The surface covered by this nanobody was a compact patch of short helical stretches and adjoining loops, where hydrophobic side chains lay among polar ones. It belonged to a carrier domain-containing protein from Actinomycetes.

The target sequence: MSDRAGRTGDALRETVRDLVARQLPDAVGTDLTPDLPLREAGLNSLGTVATLVAIENEFGLSLPDELMTPETFHSIRTLAAALASVVDAGRDVTGAARGEDAVA

The starting nanobody: EVQLLESGGGEVQPGGSLRLSCAASGFTLSMGEASWYRQAPGKQREWVSTIGLILRPEYAESVKGRFTISRDNAKNTLYLQMSSLRAEDTAVYYCAAEVIDVRTNKEYHYWGQGTLVTVKP

Folding the sequences together gives this model.
């Protein structure tokens, strides 16, 4: 368990934003708001994999299979909420329940 | 050079099952998103299902619980297992795939030619 103070709240969201932005065109990355659908921001399938790898390396963790859903990767906010639940280990569902996905 | 070839369509009774296949060549299917679409006579093409690189599959509401999308990476092939088929599932089914040009980061979408599924009364 790494001692990383930036793993909750706004600091976590900002870290996630930076990691996601690395996978996007420069112009889009500078305007990446928390609720912007990442698909609309230009995050393609390869970008999604690269984002996952970057997140797992940054936080020293593996994202559980139940969180590998389109809902988790919908926006920075939903992705950060899912990560908060994993980092906290003892916290359940409080931030991870935002299932704003495209119509299936 | 890039090709998608659907197969497995045919005639089936209501309540029956079919498995559609889509063999990909010219690119690695598991390196992008792959989807099934369908077009019934006289109607617009509609999305059925998508499987991504690492995320769980998505389904149109009309097929949830009845259809399952899957991918066999060793065979570079996309599947659609259809069960509990109904007359309204009658359509030409198309597979579609995303190909990403890593030099330009442009996405290209390719379509197969389709396979006909007929659910007869």
């Amino acid at each position: 368990m790494s001692d990383r103070a930036g793993r909750t709240g706004d600091a976590l969201r900002e870290t996630v934003r930076d990691l996601v932005a690395r996978q996007l065109p420069d112009a889009v990355g500078t305007d990446l708001t928390p609720d912007l659908p990442l698909r609309e921001a230009g995050l393609n399938s390869l970008g999604t994999v690269a984002t996952l790898v970057a997140i797992e390396n940054e936080f020293g963790l593996s994202l559980p299979d139940e969180l590998m859903t389109p809902e988790t990767f919908h926006s920075i906010r939903t992705l950060a909420a899912a990560l908060a639940s994993v980092v906290d280990a003892g916290r359940d569902v409080t931030g991870a329940a935002r299932g704003e996905d495209a119509v299936a | 050079e890039v090709q998608l070839l659907e197969s497995g369509g045919g005639e089936v009774q209501p309540g029956g099952s079919l498995r559609l296949s889509c063999a990909a060549s010219g690119f690695t299917l598991s390196m992008g998103e792959a989807s099934w679409y369908r077009q019934a006579p006289g109607k617009q093409r509609e999305w059925v299902s998508t499987i991504g690189l690492i995320l769980r599959p998505e389904y149109a509401e009309s097929v949830k619980g009845r259809f399952t999308i899957s991918r066999d990476n060793a065979k570079n092939t996309l599947y659609l297992q259809m069960s509990s088929l109904r007359a309204e599932d009658t359509a030409v089914y198309y597979c579609a795939a995303e190909v990403i040009d890593v030099r330009t980061n442009k996405e290209y979408h390719y379509w197969g030619q389709g396979t006909l599924v007929t659910v007869k009364p």

Residues are numbered sequentially along each chain, not by an antibody scheme. All structures and changes in binding were predicted by computer, and none was measured in the lab.

At the start, the binder's CDR2 loop laid L53, I54 and L55 across the target's S45, T48, V49, L52, M68, T69, P70 and F73. Beside them, binder R56 made a backbone hydrogen bond with target M68, and binder E58 rested on target P70. From CDR3, E98, I100, N105 and E107 met the target's N44 to L46 stretch, while E33 in CDR1 formed a salt bridge with target R39.

## Variant 1: E33W, L53V, I100L

With E33W in CDR1, L53V in CDR2 and I100L in CDR3, the variant ranked worse than the start. The model could not place it reliably, so its new contacts were unknown. Tryptophan could not replace glutamate's salt bridge to target R39, and the shorter valine may have fallen short of target S45 and V49, but no edit could be singled out.

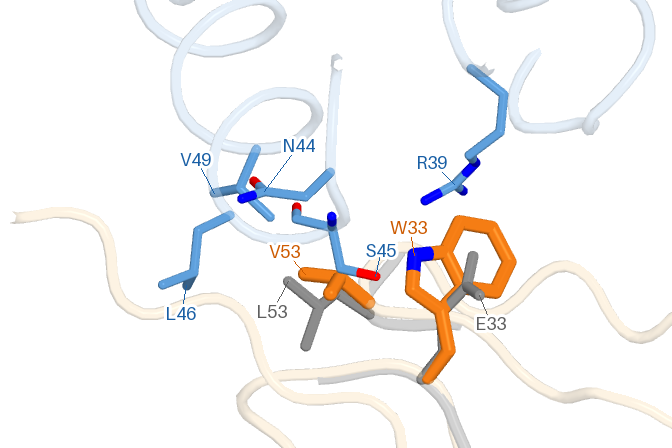
E33W and L53V laid onto the starting pose, with old side chains gray, new ones orange, and target R39, N44, S45, L46 and V49 blue. In every panel, a dashed line is a polar contact in that particular model; some don't hold up in repeat predictions, and the text doesn't count them.

## Variant 2: T28D, G52H, V99I

T28D in CDR1, G52H in CDR2 and V99I in CDR3 together improved the modelled interface greatly. Positions 28 and 99 had no lasting contact with the target before or after. At binder position 52, histidine reached target P70, where glycine had offered no side chain. A ring lying against proline was a plausible source of the gain, though it was never tested alone. All three edits were carried forward.

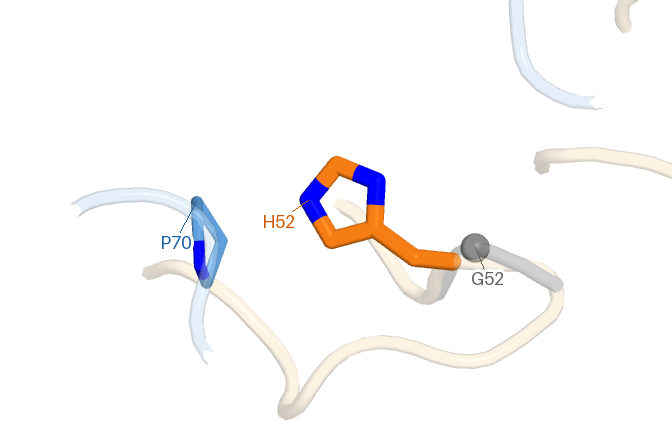
G52H beside target P70.

## Variant 3: G32A

The CDR1 edit G32A made the design more likely to bind, by the model. Neither glycine nor alanine held a steady contact with the target, so contacts did not explain this. Alanine allows fewer backbone conformations and may have steadied the loop. The edit was kept, making this the best design so far.

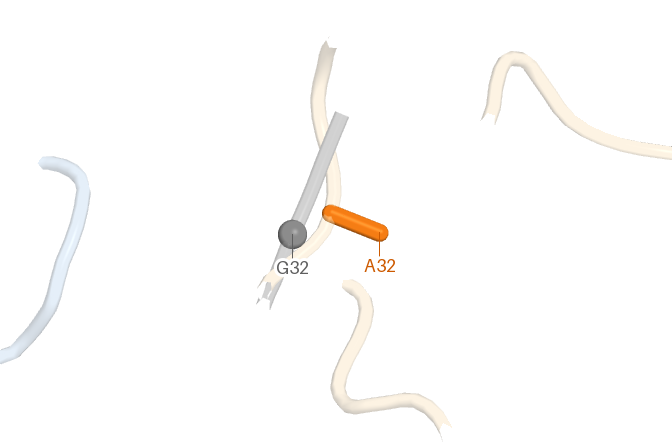
G32A, with no target residue near enough to be drawn.

## Variant 4: E33V, L53I, I100R

Combining E33V, L53I and I100R, one in each CDR, gave a variant that ranked far worse, with no dependable pose. In the best design so far, binder E33 only grazed target S45, while binder L53 lay against target S45 and V49, and binder I100 against target N44 and L46. A charged arginine may have suited that leucine poorly, although the other edits could also have contributed.

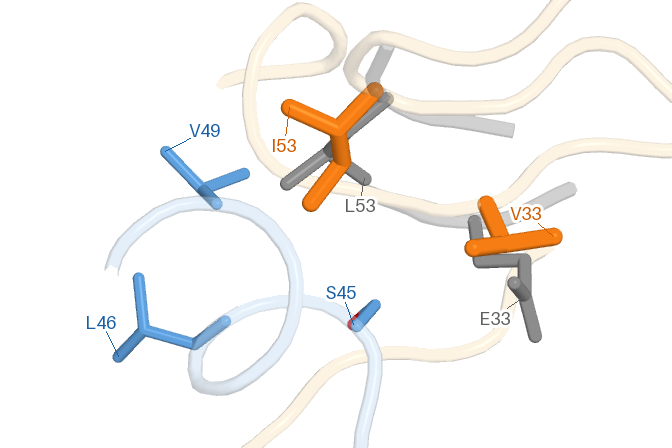
L53I and E33V near target S45, L46 and V49.

## Variant 5: L55I, E98L, I100M

After L55I in CDR2 and E98L and I100M in CDR3, the modelled interface deteriorated sharply. Binder I55 kept target M68, T69, P70 and F73 but lost T48. Binder M100 kept target N44 but lost L46, and position 98 went from brushing target S45 to brushing N44.

Elsewhere, binder I54 lost target M68, and binder N105 lost its hydrogen bond to target N44. Binder E33 and H52 gained hydrogen bonds to target S45, and binder E58 a salt bridge to target R39. These polar gains apparently did not make up for the lost packing.

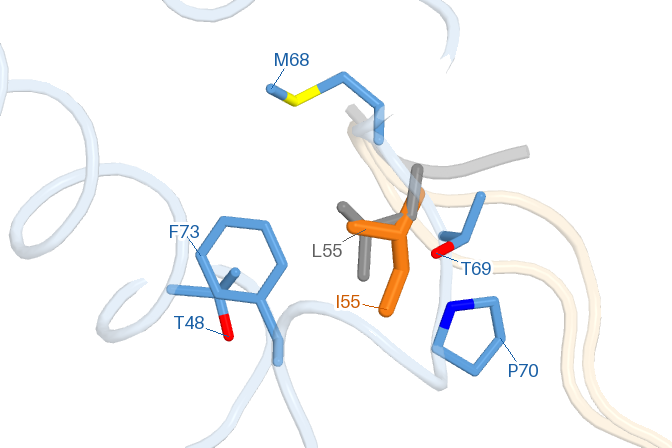
L55I among target T48, M68, T69, P70 and F73.

## Variant 6: H52F

With H52F alone in CDR2, the nanobody was expected to be a much weaker binder. Histidine only skimmed target P70 in the best design so far, yet phenylalanine left the model unsure where the binder sat. So light a contact hardly explained the loss; histidine's smaller size or polar ring nitrogens may have mattered.

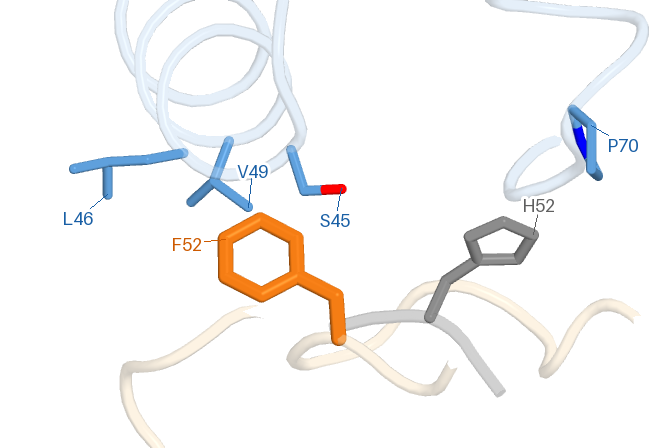
H52F with target S45, L46, V49 and P70.

## Variant 7: I54T

I54T, in CDR2, ranked far worse than the best design so far. Isoleucine had nestled among target T48, V49, L52 and M68, and the variant had no convincing placement. Threonine is similarly branched but smaller, and carries a hydroxyl, which suggested that this largely hydrophobic spot needed nonpolar bulk.

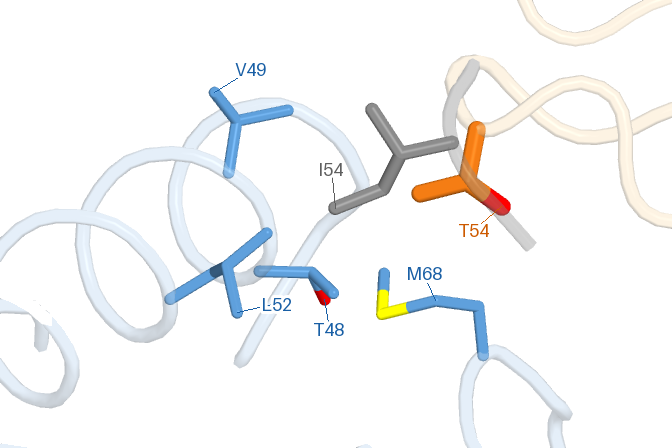
I54T laid onto the earlier pose, with target T48, V49, L52 and M68.

## Variant 8: I54M, L55M, E58V

The CDR2 edits I54M, L55M and E58V left the design far less likely to bind, by the model. Binder I54 and L55 had shared target T48 and M68, and binder E58 had leaned on target P70. No trustworthy pose emerged for comparison. Flexible methionines may have fitted less snugly than branched side chains, but their effect could not be separated from losing the glutamate.

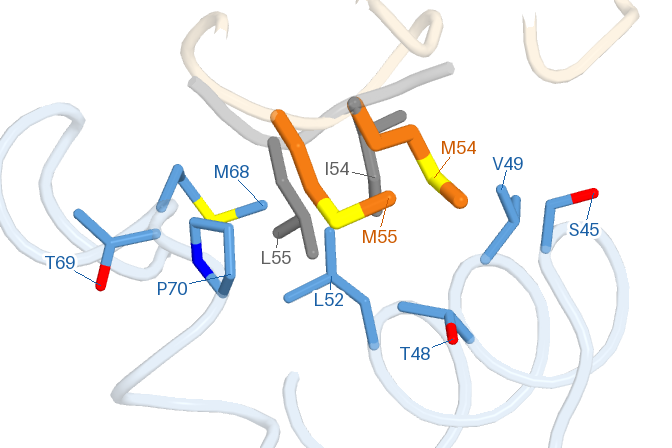
L55M and I54M laid onto the earlier pose, near target T48, V49, L52, M68 and P70.

## Variant 9: I54Y, L55W, N105Q

A variant carrying I54Y and L55W in CDR2 and N105Q in CDR3 ranked far worse, and its position on the target was uncertain. The large rings may have crowded the surface around target T48 and M68. The longer glutamine may also have disturbed the hydrogen bond that binder N105 had made to target N44.

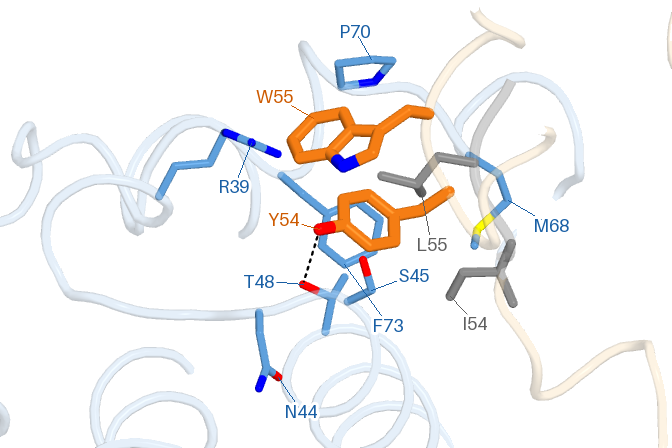
I54Y and L55W with target residues including T48, M68, P70 and F73.

## Variant 10: I100D

The modelled interface deteriorated badly with I100D in CDR3. Aspartate stayed against target N44 and gained a hydrogen bond to the backbone of target S45, but lost isoleucine's contact with L46. Binder R56 also gained a hydrogen bond to the backbone of target D65, and binder E98 a salt bridge to target R39. Covering the target's leucine seemed to be worth more than these additions, perhaps because polar groups must give up water to pair.

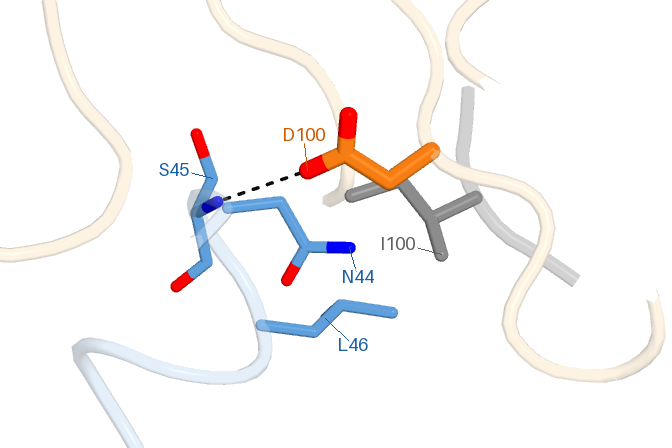
I100D beside target N44, S45 and L46.

## Variant 11: R56T

R56T, in CDR2, ranked about the same as the best design so far and was not kept. Threonine gave up arginine's packing against target E66 and T69 but preserved the hydrogen bond to target M68. That bond joined backbone to backbone, which probably explained why a quite different side chain could serve.

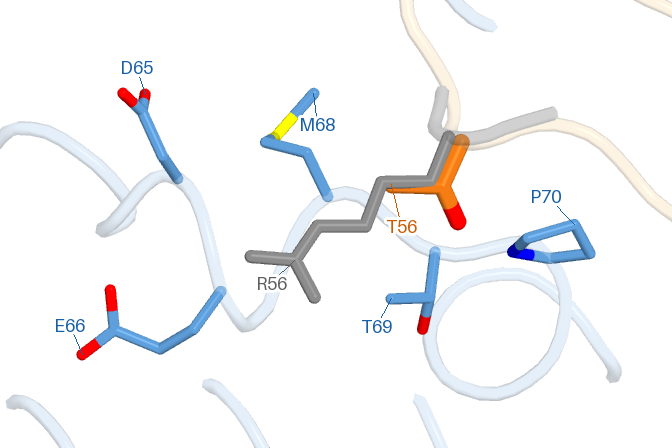
R56T near target D65, E66, M68, T69 and P70.

## Variant 12: L53D, R56G, N105L

L53D and R56G in CDR2, with N105L in CDR3, were expected to make a much weaker binder. The model found no reliable arrangement, and each edit had a possible cost. Aspartate put a charge where leucine had met target V49, glycine could have loosened the backbone bonded to target M68, and leucine's side chain could not hydrogen bond to target N44.

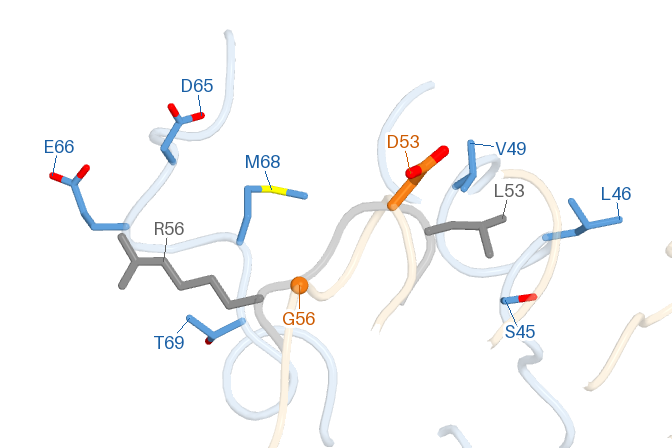
R56G and L53D laid onto the earlier pose, near target S45, V49, E66, M68 and T69.

## Variant 13: L53Y

On its own, L53Y in CDR2 made binding far less likely, by the model. Leucine had touched both S45 and V49 of the target, whereas tyrosine kept only V49. The long, flat side chain apparently fitted this part of the helix less well than a compact, branched one.

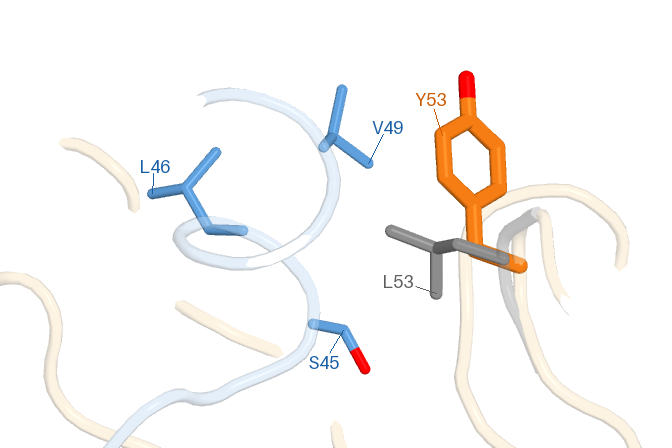
L53Y beside target S45, L46 and V49.

## Variant 14: H52I, E58Q, V102R

With H52I and E58Q in CDR2 and V102R in CDR3, the design ranked far worse and could not be placed with confidence. Both CDR2 edits altered residues beside target P70. The CDR3 edit replaced a valine lying on target L46 with a long, charged side chain. Either site, or both, could have accounted for the loss.

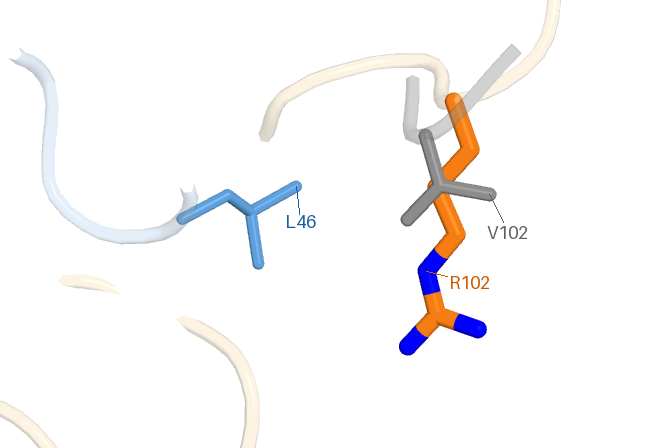
V102R laid onto the earlier pose, next to target L46.

## Variant 15: E33I, H52Y, V102E

E33I, H52Y and V102E, spread over the three CDRs, gave what was expected to be a far weaker binder. Its pose was too uncertain to read. Binder E33 and H52 had only brushed the target, but tyrosine may have been too large at position 52, and glutamate was probably a poorer partner than valine for target L46.

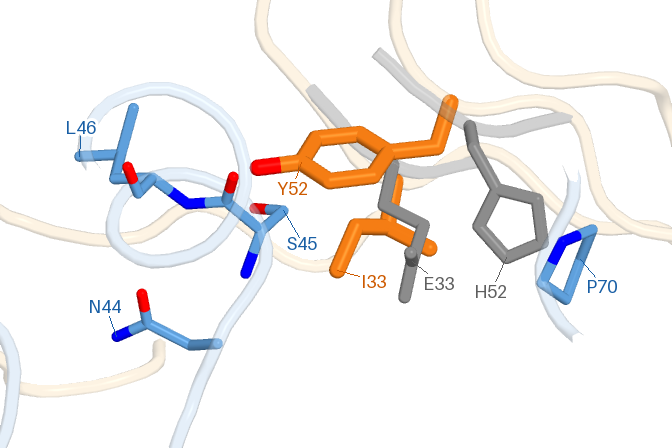
H52Y and E33I laid onto the earlier pose, with target N44, S45, L46 and P70.

## Variant 16: H52F, V102E, R103S

Joining H52F in CDR2 to V102E and R103S in CDR3 left the nanobody much less likely to bind, by the model, with no settled pose. Binder R103 had made no lasting target contact, and V102E placed a charge where valine had covered target L46. Since H52F had already been very costly alone, this said little about the CDR3 edits.

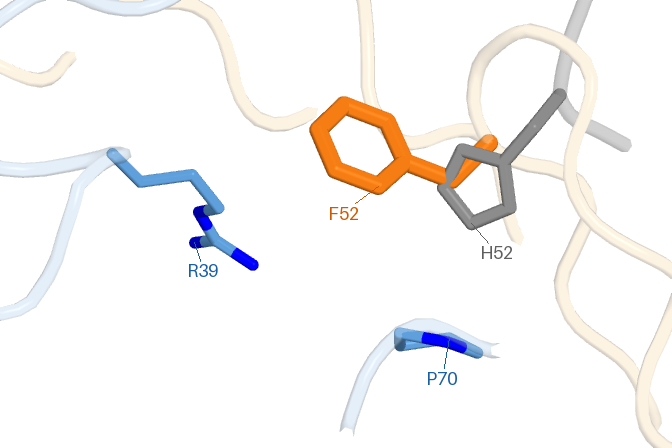
H52F with target R39 and P70.

## Variant 17: R56W

The CDR2 edit R56W ranked far worse. Arginine had lain along target E66 and T69 with its backbone bonded to target M68, but tryptophan yielded no credible placement. Threonine had been tolerated here, so losing arginine was an unlikely cause. More probably, the bulky ring hindered the close approach of the two backbones.

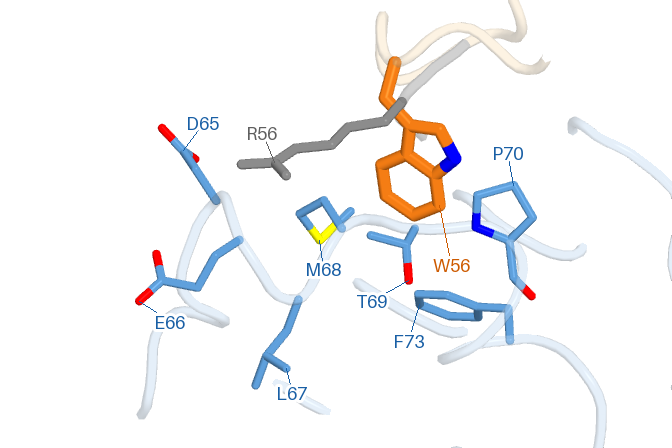
R56W laid onto the earlier pose, near target D65, E66, M68, T69 and P70.

## What the target wanted

The best design overall was variant 3, carrying T28D, G32A, G52H and V99I. It ranked far better than the start, and its predicted interface was moderately confident.

Its sequence: EVQLLESGGGEVQPGGSLRLSCAASGFDLSMAEASWYRQAPGKQREWVSTIHLILRPEYAESVKGRFTISRDNAKNTLYLQMSSLRAEDTAVYYCAAEIIDVRTNKEYHYWGQGTLVTVKP

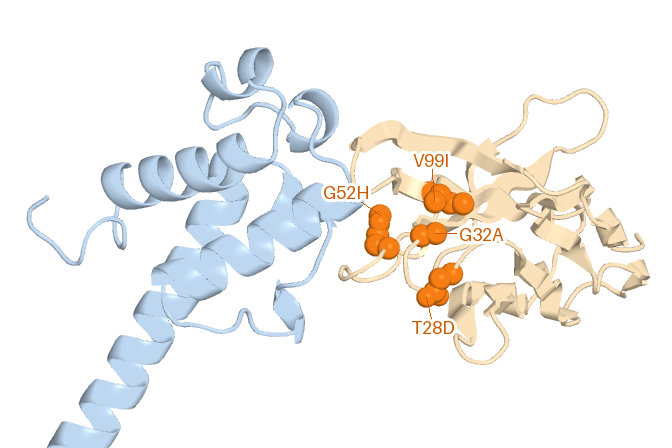
The whole final complex, with the target pale blue, the binder pale orange, and the side chains from T28D, G32A, G52H and V99I as orange spheres.

The predictions favored medium-sized, branched hydrophobic side chains at the center of the interface. In CDR2, these were L53 against target S45 and V49, I54 against target T48, V49, L52 and M68, and L55 against target T48, M68, T69, P70 and F73. In CDR3, I100 and V102 covered target L46, while N105 supplied an amide to hydrogen bond with target N44. Single edits supported the choices at binder positions 53, 54 and 100; positions 55, 102 and 105 were only ever changed alongside others.

Around this center, the predictions favored alanine over glycine at binder position 32 and histidine over phenylalanine at 52, with binder E58 remaining against target P70. Binder position 56 appeared to need a side chain that let its backbone pair with target M68, as both arginine and threonine did.

By the model, the things to avoid in the binder were large aromatic rings at 52, 53 and 56, a small polar residue at 54, and charge facing target L46. Extra hydrogen bonds and salt bridges did not rescue the variants that lost hydrophobic packing.